Antibody Fv designs against a putative endonuclease

Target, a putative endonuclease: MYYAYIVASRSHNFYVGVTSDLMKRVWQHKEGIFEGYSKRYKCNRLVWFGAVLDAIAREKQLKGWSRVKKIGLIERQNPVWLDLSEGWGEEMVLPQQR

Starting Fv: VH: QVQLVQSGAEVKKPGSSVKVSCKASGGTFIYQEISWVRQAPGQGLEWMGWILLALDRENYAQKFQGRVIITADESSNTAYMELNSLKSEDTAVYYCAKKTYVNAKIGGETRRVLKSIWGQGTMVTVSS VL: DIVLTQTPLSLPVSLGDQASISCRSSQSLLSSGGNNYLHWYLQKPGQSPKLLIYKASKLGSGVPDRFSGSGSGTDFTLKISRVEAEDLGVYFCSQMFKDYKGTFGAGTKLELK

Predicted structure:
Amino acid sequence: MYYAYIVASRSHNFYVGVTSDLMKRVWQHKEGIFEGYSKRYKCNRLVWFGAVLDAIAREKQLKGWSRVKKIGLIERQNPVWLDLSEGWGEEMVLPQQR
Amino acid sequence: QVQLVQSGAEVKKPGSSVKVSCKASGGTFIYQEISWVRQAPGQGLEWMGWILLALDRENYAQKFQGRVIITADESSNTAYMELNSLKSEDTAVYYCAKKTYVNAKIGGETRRVLKSIWGQGTMVTVSS
Amino acid sequence: DIVLTQTPLSLPVSLGDQASISCRSSQSLLSSGGNNYLHWYLQKPGQSPKLLIYKASKLGSGVPDRFSGSGSGTDFTLKISRVEAEDLGVYFCSQMFKDYKGTFGAGTKLELK
Repeated sequence: MYYAYIVASRSHNFYVGVTSDLMKRVWQHKEGIFEGYSKRYKCNRLVWFGAVLDAIAREKQLKGWSRVKKIGLIERQNPVWLDLSEGWGEEMVLPQQR
Repeated sequence: QVQLVQSGAEVKKPGSSVKVSCKASGGTFIYQEISWVRQAPGQGLEWMGWILLALDRENYAQKFQGRVIITADESSNTAYMELNSLKSEDTAVYYCAKKTYVNAKIGGETRRVLKSIWGQGTMVTVSS
Repeated sequence: DIVLTQTPLSLPVSLGDQASISCRSSQSLLSSGGNNYLHWYLQKPGQSPKLLIYKASKLGSGVPDRFSGSGSGTDFTLKISRVEAEDLGVYFCSQMFKDYKGTFGAGTKLELK
């Protein structure tokens, strides 16, 4: 199962990503160990996500949307911009490699 | 405000199964990671597993792998723990628990602070 | 599995004493982001456990500041600056740092003597 997701800073900078392991990816954003824009602008609040069949296509679609359209997507289900992952990973560990 | 209310005590025979419920009030249940922990009389705490319904994910302690099934129902805001093939050593209080951030005033400032929320516990007695 | 070893297993105190409880982890609990994923709970008789300290040193909600936590990597300490009657009970350290699998220490019983 793949997830498309949006993490935001408190000042509403956005990062759009896709992952097969949303809990681990969110933990990486919160730890500040996922390099790039989201680390630089502290985008570590999970404000939206959804399961997807074609992660590459969905990521391209969302990254091509205007800021207004992304805000609309977030606010349809999360109008107050809650961190949907609050409490995740306070005891979470990375999965053991196999 | 948020509470976890568990089903009542149960008396079971060896070889049977038990299914304990944990109903969450106040909030959107599917985004919450619900853990299950047990405590045999006079013993310490033992983690059993957790579920996060929004991601269709669960994980189990190796000791319970194959005997425990943790599920959840979004429509009723209820998590379940089912333990199969009960033995006398499974006699314990079973807890569900979650964590959340709450606002707290520290030095006149409002800050987000972690809080654990535990169910009241469910005594399961396994005896012949 | 990560083993948490608590010492002492029983800690008799008088009210007003300072108390110190140790938790040693068989593996480092320090993340690359700089967080220590070691937590402390108190269970009073007949009650559910209550989170006292998370990520080694951060106080949980409603926890008085006479409680403190310290340590990093494998060695962690919980201290009570002045024990009160409401502090009596069993203290557990806890982690879920690796493999999404949690463990608890065996517990330290804080009791009057």

H: and L: mark the heavy and light chains, each numbered sequentially rather than by an antibody scheme; unprefixed residues are the target's. The site spans a helix carrying Met23, Trp27 and Glu31, strand residues Tyr3 and Phe49, and a long loop that includes Glu86, Trp88, Glu90 and Glu91. All structures and outcomes here are computed predictions, untested by experiment. Each mutant is built on and compared with the template, the best design so far.

1. With L:glycine 33 to arginine and L:tyrosine 37 to phenylalanine, predicted engagement of the target wanes sharply. In the template these CDR-L1 residues both hydrogen-bond to Glu31, L:Gly33 through its backbone, and L:Tyr37 also bonds to Trp27. The mutant has no reliable pose. Losing the tyrosine hydroxyl may matter, but the substitutions are not separated.

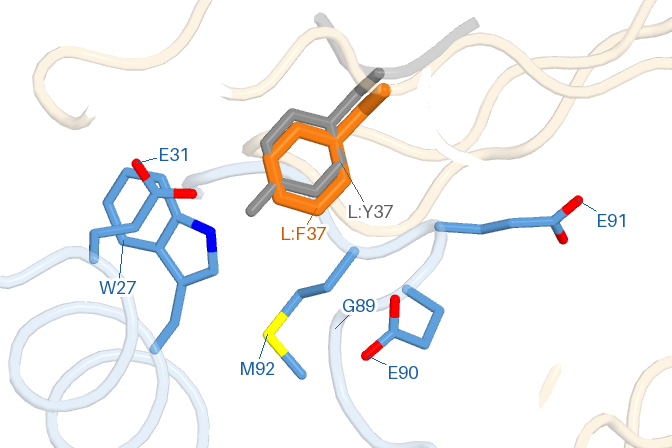
L:tyrosine 37 to phenylalanine, overlaid on the template's pose near Trp27 and Glu31, with the old side chain gray, the new one orange and target residues blue. Each close-up shows one of several predicted models, with close polar atoms joined by dashes; the text goes by what most predictions agree on, which may be fewer bonds.

2. The H:leucine 52 to glutamate mutant looks like a far worse binder in the prediction. H:Leu52, in CDR-H2, rests against Met23 and Trp88, whereas the mutant cannot be placed with confidence. Burying a carboxylate against these nonpolar side chains is probably costly.

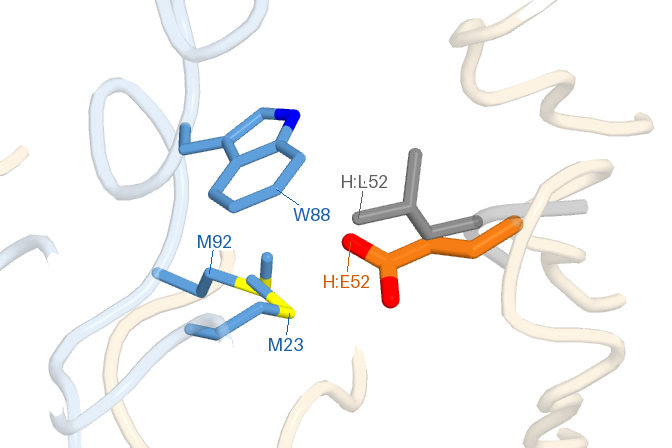
H:leucine 52 to glutamate, beside Met23, Trp88 and Met92.

3. The L:glycine 34 to arginine mutant is expected to bind about as well as the template, which stays in place. Either residue at this CDR-L1 position only grazes Glu31, so the added positive charge finds no salt bridge.

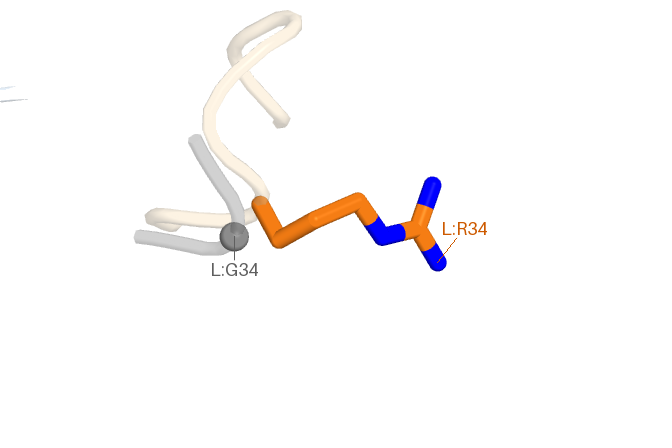
L:glycine 34 to arginine, with no target residue near enough to draw.

4. Given H:leucine 55 to methionine, the binder's hold is predicted to loosen. H:Leu55, in CDR-H2, nestles among Tyr3, Leu22, Met23, Phe49 and Trp88 and makes a backbone hydrogen bond to Tyr3. The mutant yields no dependable pose. Methionine is also hydrophobic, so this pocket may prefer leucine's branched, less flexible shape.

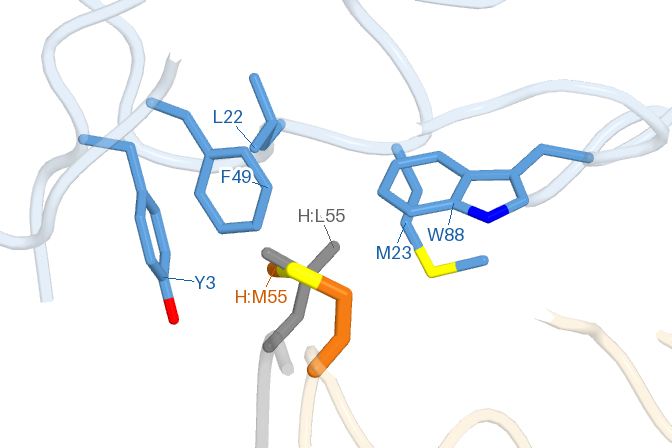
H:leucine 55 to methionine, among Tyr3, Leu22, Met23, Phe49 and Trp88.

5. Predicted affinity after H:tyrosine 101 to glycine and L:lysine 98 to glutamine stands above the template's, and both are carried forward. In CDR-H3, H:Tyr101 lies against Glu86 and Glu90 and hydrogen-bonds to the latter; glycine just brushes Glu86. In CDR-L3, position 98 loses a faint touch on Val93. The pose shifts, costing the hydrogen bonds from L:His39 to the Glu90 backbone and L:Tyr41 to Glu91, plus L:Met96's packing on Glu91. These losses do not explain the gain.

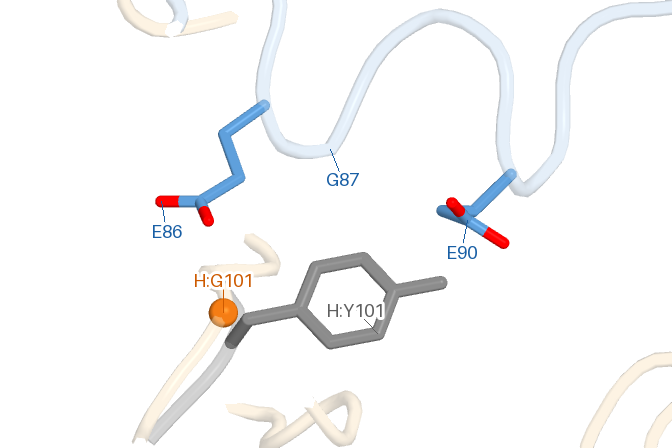
H:tyrosine 101 to glycine, near Glu86, Gly87 and Glu90.

6. With H:glutamate 33 to leucine, modelled engagement intensifies, and this mutant becomes the template. Both side chains at this CDR-H1 position make only slight contact with Met23 and Trp88. The benefit may come from removing a negative charge beside a hydrophobic patch and an acidic loop.

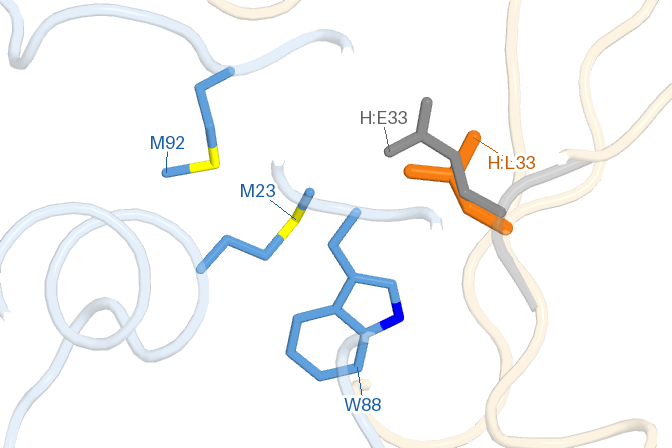
H:glutamate 33 to leucine, near Met23, Trp88 and Met92.

7. The mutant combining H:tyrosine 31 to isoleucine and H:arginine 112 to isoleucine looks like a much poorer binder in the model. In CDR-H1, H:Ile31 keeps the packing on Phe49 and Leu84 and the backbone bond to Trp88, but loses tyrosine's hydrogen bond to Gln77. In CDR-H3, position 112 trades its Glu86 salt bridge for a glancing contact with Arg10. Either polar loss could be responsible, and new L:Tyr37 packing on Glu91 does not compensate.

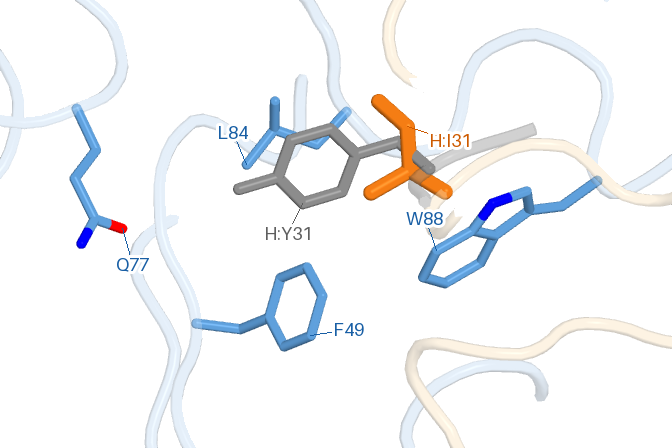
H:tyrosine 31 to isoleucine, with Phe49, Gln77, Leu84 and Trp88.

8. The mutant with H:glycine 101 to tyrosine and L:tyrosine 37 to leucine is predicted to bind less avidly than the template. The restored H:Tyr101 regains its Glu86 and Glu90 contacts. L:Leu37 leans on Glu91 and Val93, giving up the hydrogen bonds to Trp27 and Glu31. As in mutant 1, the missing hydroxyl is a suspect, though the reversion may also contribute.

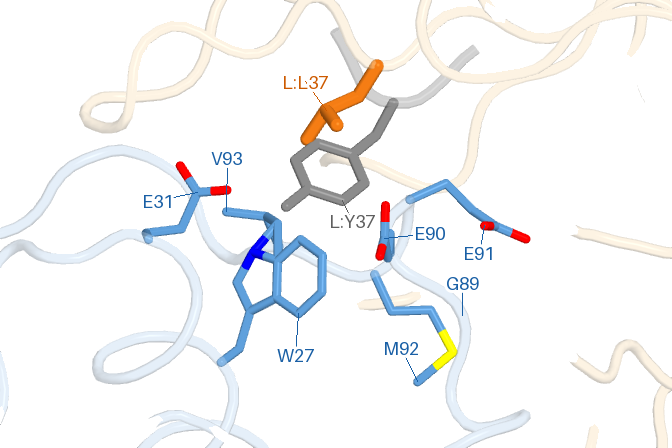
L:tyrosine 37 to leucine, with Trp27, Glu31, Glu91 and Val93.

9. With H:alanine 54 to phenylalanine and L:phenylalanine 97 to isoleucine present, the hold is expected to loosen. The larger CDR-H2 side chain still meets only Phe49, while in CDR-L3 isoleucine settles against Val93, which L:Phe97 merely skims along with Leu94. The contacts offer no clear reason for the decline.

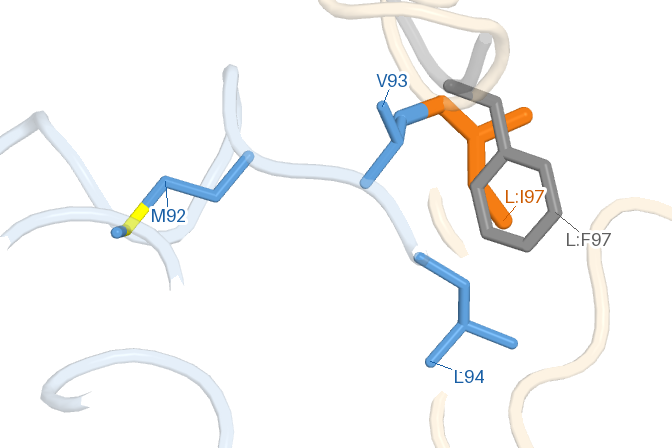
L:phenylalanine 97 to isoleucine, beside Met92, Val93 and Leu94.

10. Computed affinity after L:tyrosine 100 to tryptophan and L:glycine 102 to leucine stands above the template's, and both CDR-L3 substitutions are kept. L:Tyr100 reaches only Met23, whereas tryptophan spans Met23, Trp27 and Trp88. Position 102 has no lasting contact either way. The pose shifts: H:Lys99 gains a salt bridge to Glu90 as L:Lys55 loses one, and H:Leu114 comes against Glu86 and Gly87. The broader ring plausibly covers the hydrophobic patch better, although an indirect effect of L:Leu102 remains possible.

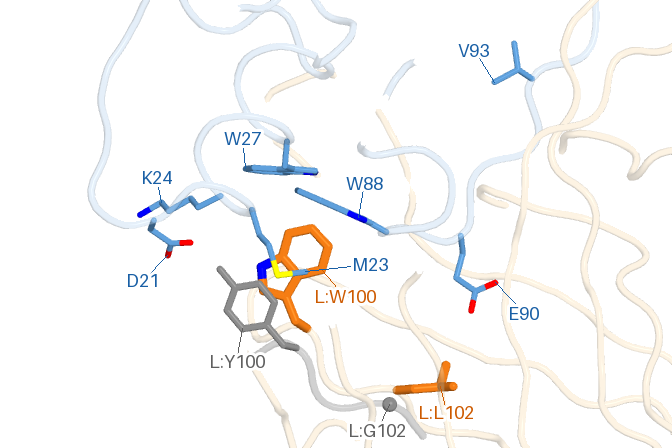
L:tyrosine 100 to tryptophan and L:glycine 102 to leucine, with Met23, Trp27 and Trp88.

11. With L:serine 31 to asparagine and L:glycine 33 to arginine, predicted engagement persists essentially unchanged, and neither is kept. In CDR-L1, L:Asn31 preserves the Glu31 hydrogen bond and adds contact with Trp27. L:Arg33 bonds to the Glu31 backbone and touches Ile33, but approaches the like-charged Lys39. L:Lys55 gains a salt bridge to Glu31, while L:Tyr37 stops packing there. Gains and costs may cancel. Tolerance of arginine here, albeit on a different template, points toward L:Phe37 as the trouble in mutant 1.

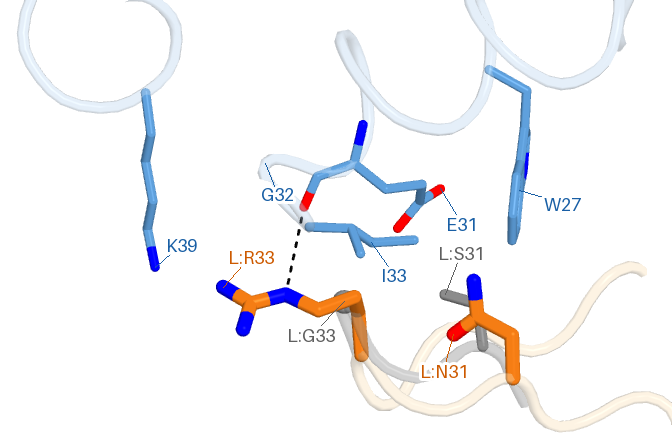
L:serine 31 to asparagine and L:glycine 33 to arginine, near Trp27, Glu31, Ile33 and Lys39.

12. The mutant with H:arginine 111 to tyrosine and H:leucine 114 to arginine looks neither better nor worse in predicted binding, so the template stands. In CDR-H3, position 111 goes from no stable contact to resting on Pro95. H:Arg114 gives up leucine's packing on Gly87 and Met92 but forms a salt bridge with Glu90 and bonds to the Glu86 and Gly89 backbones. The cost of desolvating arginine may offset these bonds.

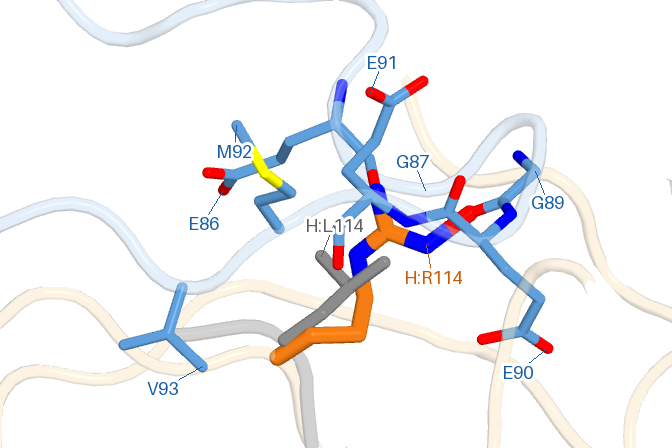
H:leucine 114 to arginine, along the loop from Glu86 to Val93.

13. The mutant with H:isoleucine 106 to tyrosine and L:tyrosine 54 to leucine is expected to bind about as well as the template and is not adopted. Position 106, in CDR-H3, stays clear of the target. Framework residue L:Tyr54 lies against Glu91 and Met92 and bonds to the Met92 backbone, whereas leucine contacts Val93 instead. That hydrogen bond appears dispensable here.

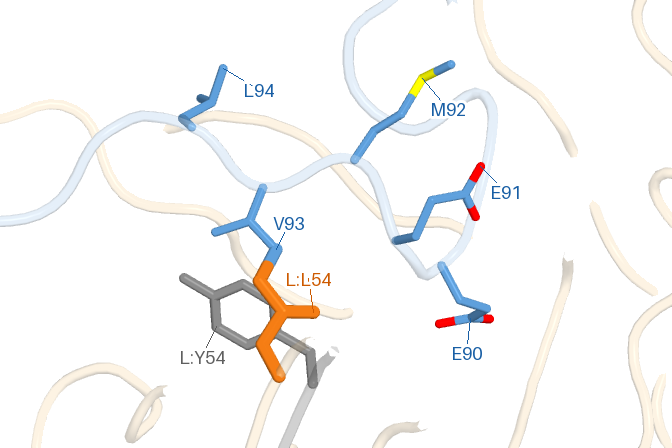
L:tyrosine 54 to leucine, near Glu91, Met92 and Val93.

14. Given H:leucine 55 to asparagine and L:tyrosine 54 to leucine, the modelled hold loosens. H:Asn55 retains the backbone bond to Tyr3 but packs only against Trp88. L:Leu54 scarcely reaches the loop, and H:Leu114 loses Glu86 and Gly87. Since mutant 13 tolerates L:Leu54, the likelier cause is a polar amide leaving the hydrophobic pocket poorly filled.

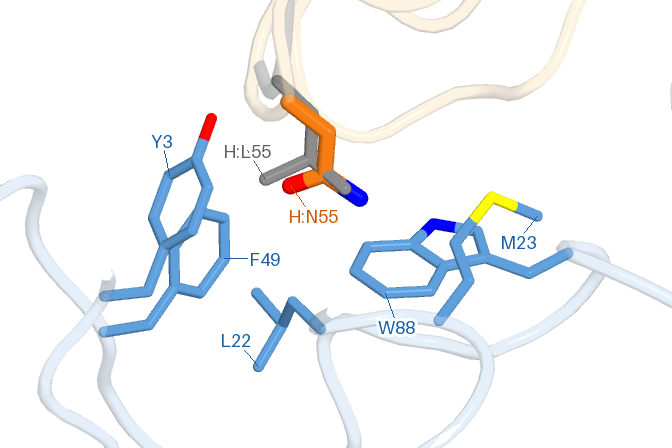
H:leucine 55 to asparagine, among Tyr3, Leu22, Met23, Phe49 and Trp88.

15. Predicted affinity after H:leucine 33 to glutamine and L:tryptophan 100 to tyrosine stands below the template's. H:Gln33 keeps leucine's contact with Trp88 and adds a bond to the Gly89 backbone. L:Tyr100 retains Met23 and bonds to the Lys24 backbone but abandons Trp27 and Trp88. The pose shifts, bringing L:Tyr37 against Glu90 and breaking the bonds from H:Gly101 to Glu86 and L:Tyr41 to Glu90. Reduced hydrophobic coverage at either position may outweigh the new hydrogen bonds.

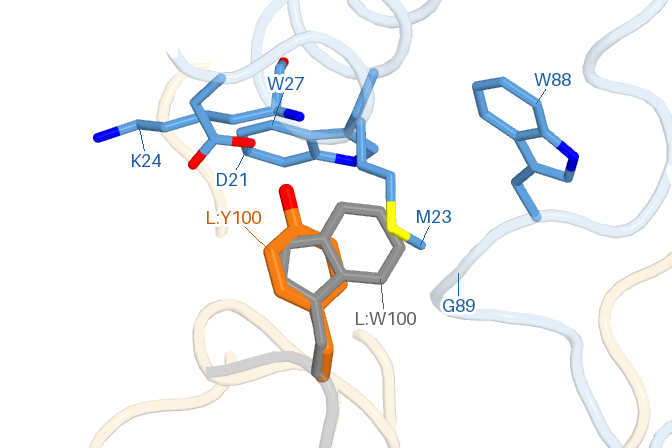
L:tryptophan 100 to tyrosine, with Met23, Lys24, Trp27 and Trp88.

Mutant 10 is the best design overall, with a confidently modelled interface and far better predicted binding than the start. It carries H:Leu33, H:Gly101, L:Gln98, L:Trp100 and L:Leu102.

Final Fv: VH: QVQLVQSGAEVKKPGSSVKVSCKASGGTFIYQLISWVRQAPGQGLEWMGWILLALDRENYAQKFQGRVIITADESSNTAYMELNSLKSEDTAVYYCAKKTGVNAKIGGETRRVLKSIWGQGTMVTVSS VL: DIVLTQTPLSLPVSLGDQASISCRSSQSLLSSGGNNYLHWYLQKPGQSPKLLIYKASKLGSGVPDRFSGSGSGTDFTLKISRVEAEDLGVYFCSQMFQDWKLTFGAGTKLELK

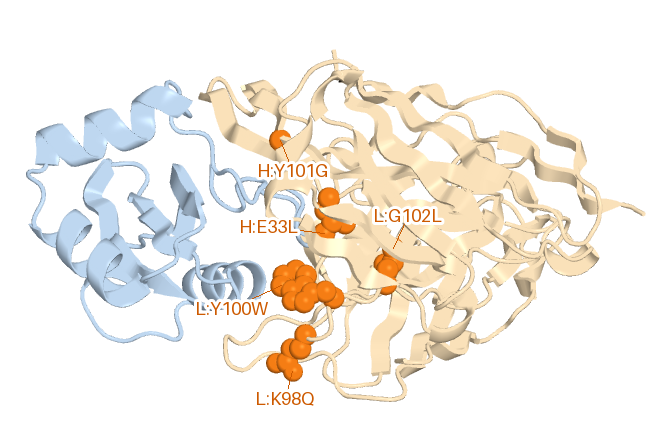
The final complex, with the target pale blue, the binder pale orange and side chains that differ from the start as orange spheres.

The predictions favor nonpolar coverage of the patch around Met23 and Trp88: leucine at H:33, H:52 and H:55, and probably tryptophan at L:100, which also reaches Trp27. Around it they favor polar partners, notably L:Tyr37 for Trp27 and Glu31, with H:Tyr31 retained against Phe49 and Leu84. In the final model, H:Arg57, H:Arg112, H:Lys99 and L:Lys55 pair with Asp21, Glu86, Glu90 and Glu91 respectively, though none is tested alone. Glycine appears preferable to tyrosine at H:101, also on evidence from paired substitutions.

The predictions argue against glutamate at H:33 or H:52, methionine or asparagine at H:55, and removing the hydroxyl at L:37. Extra arginines at L:33, L:34 or H:114 bring no predicted gain in these mutants, despite the acidic surface.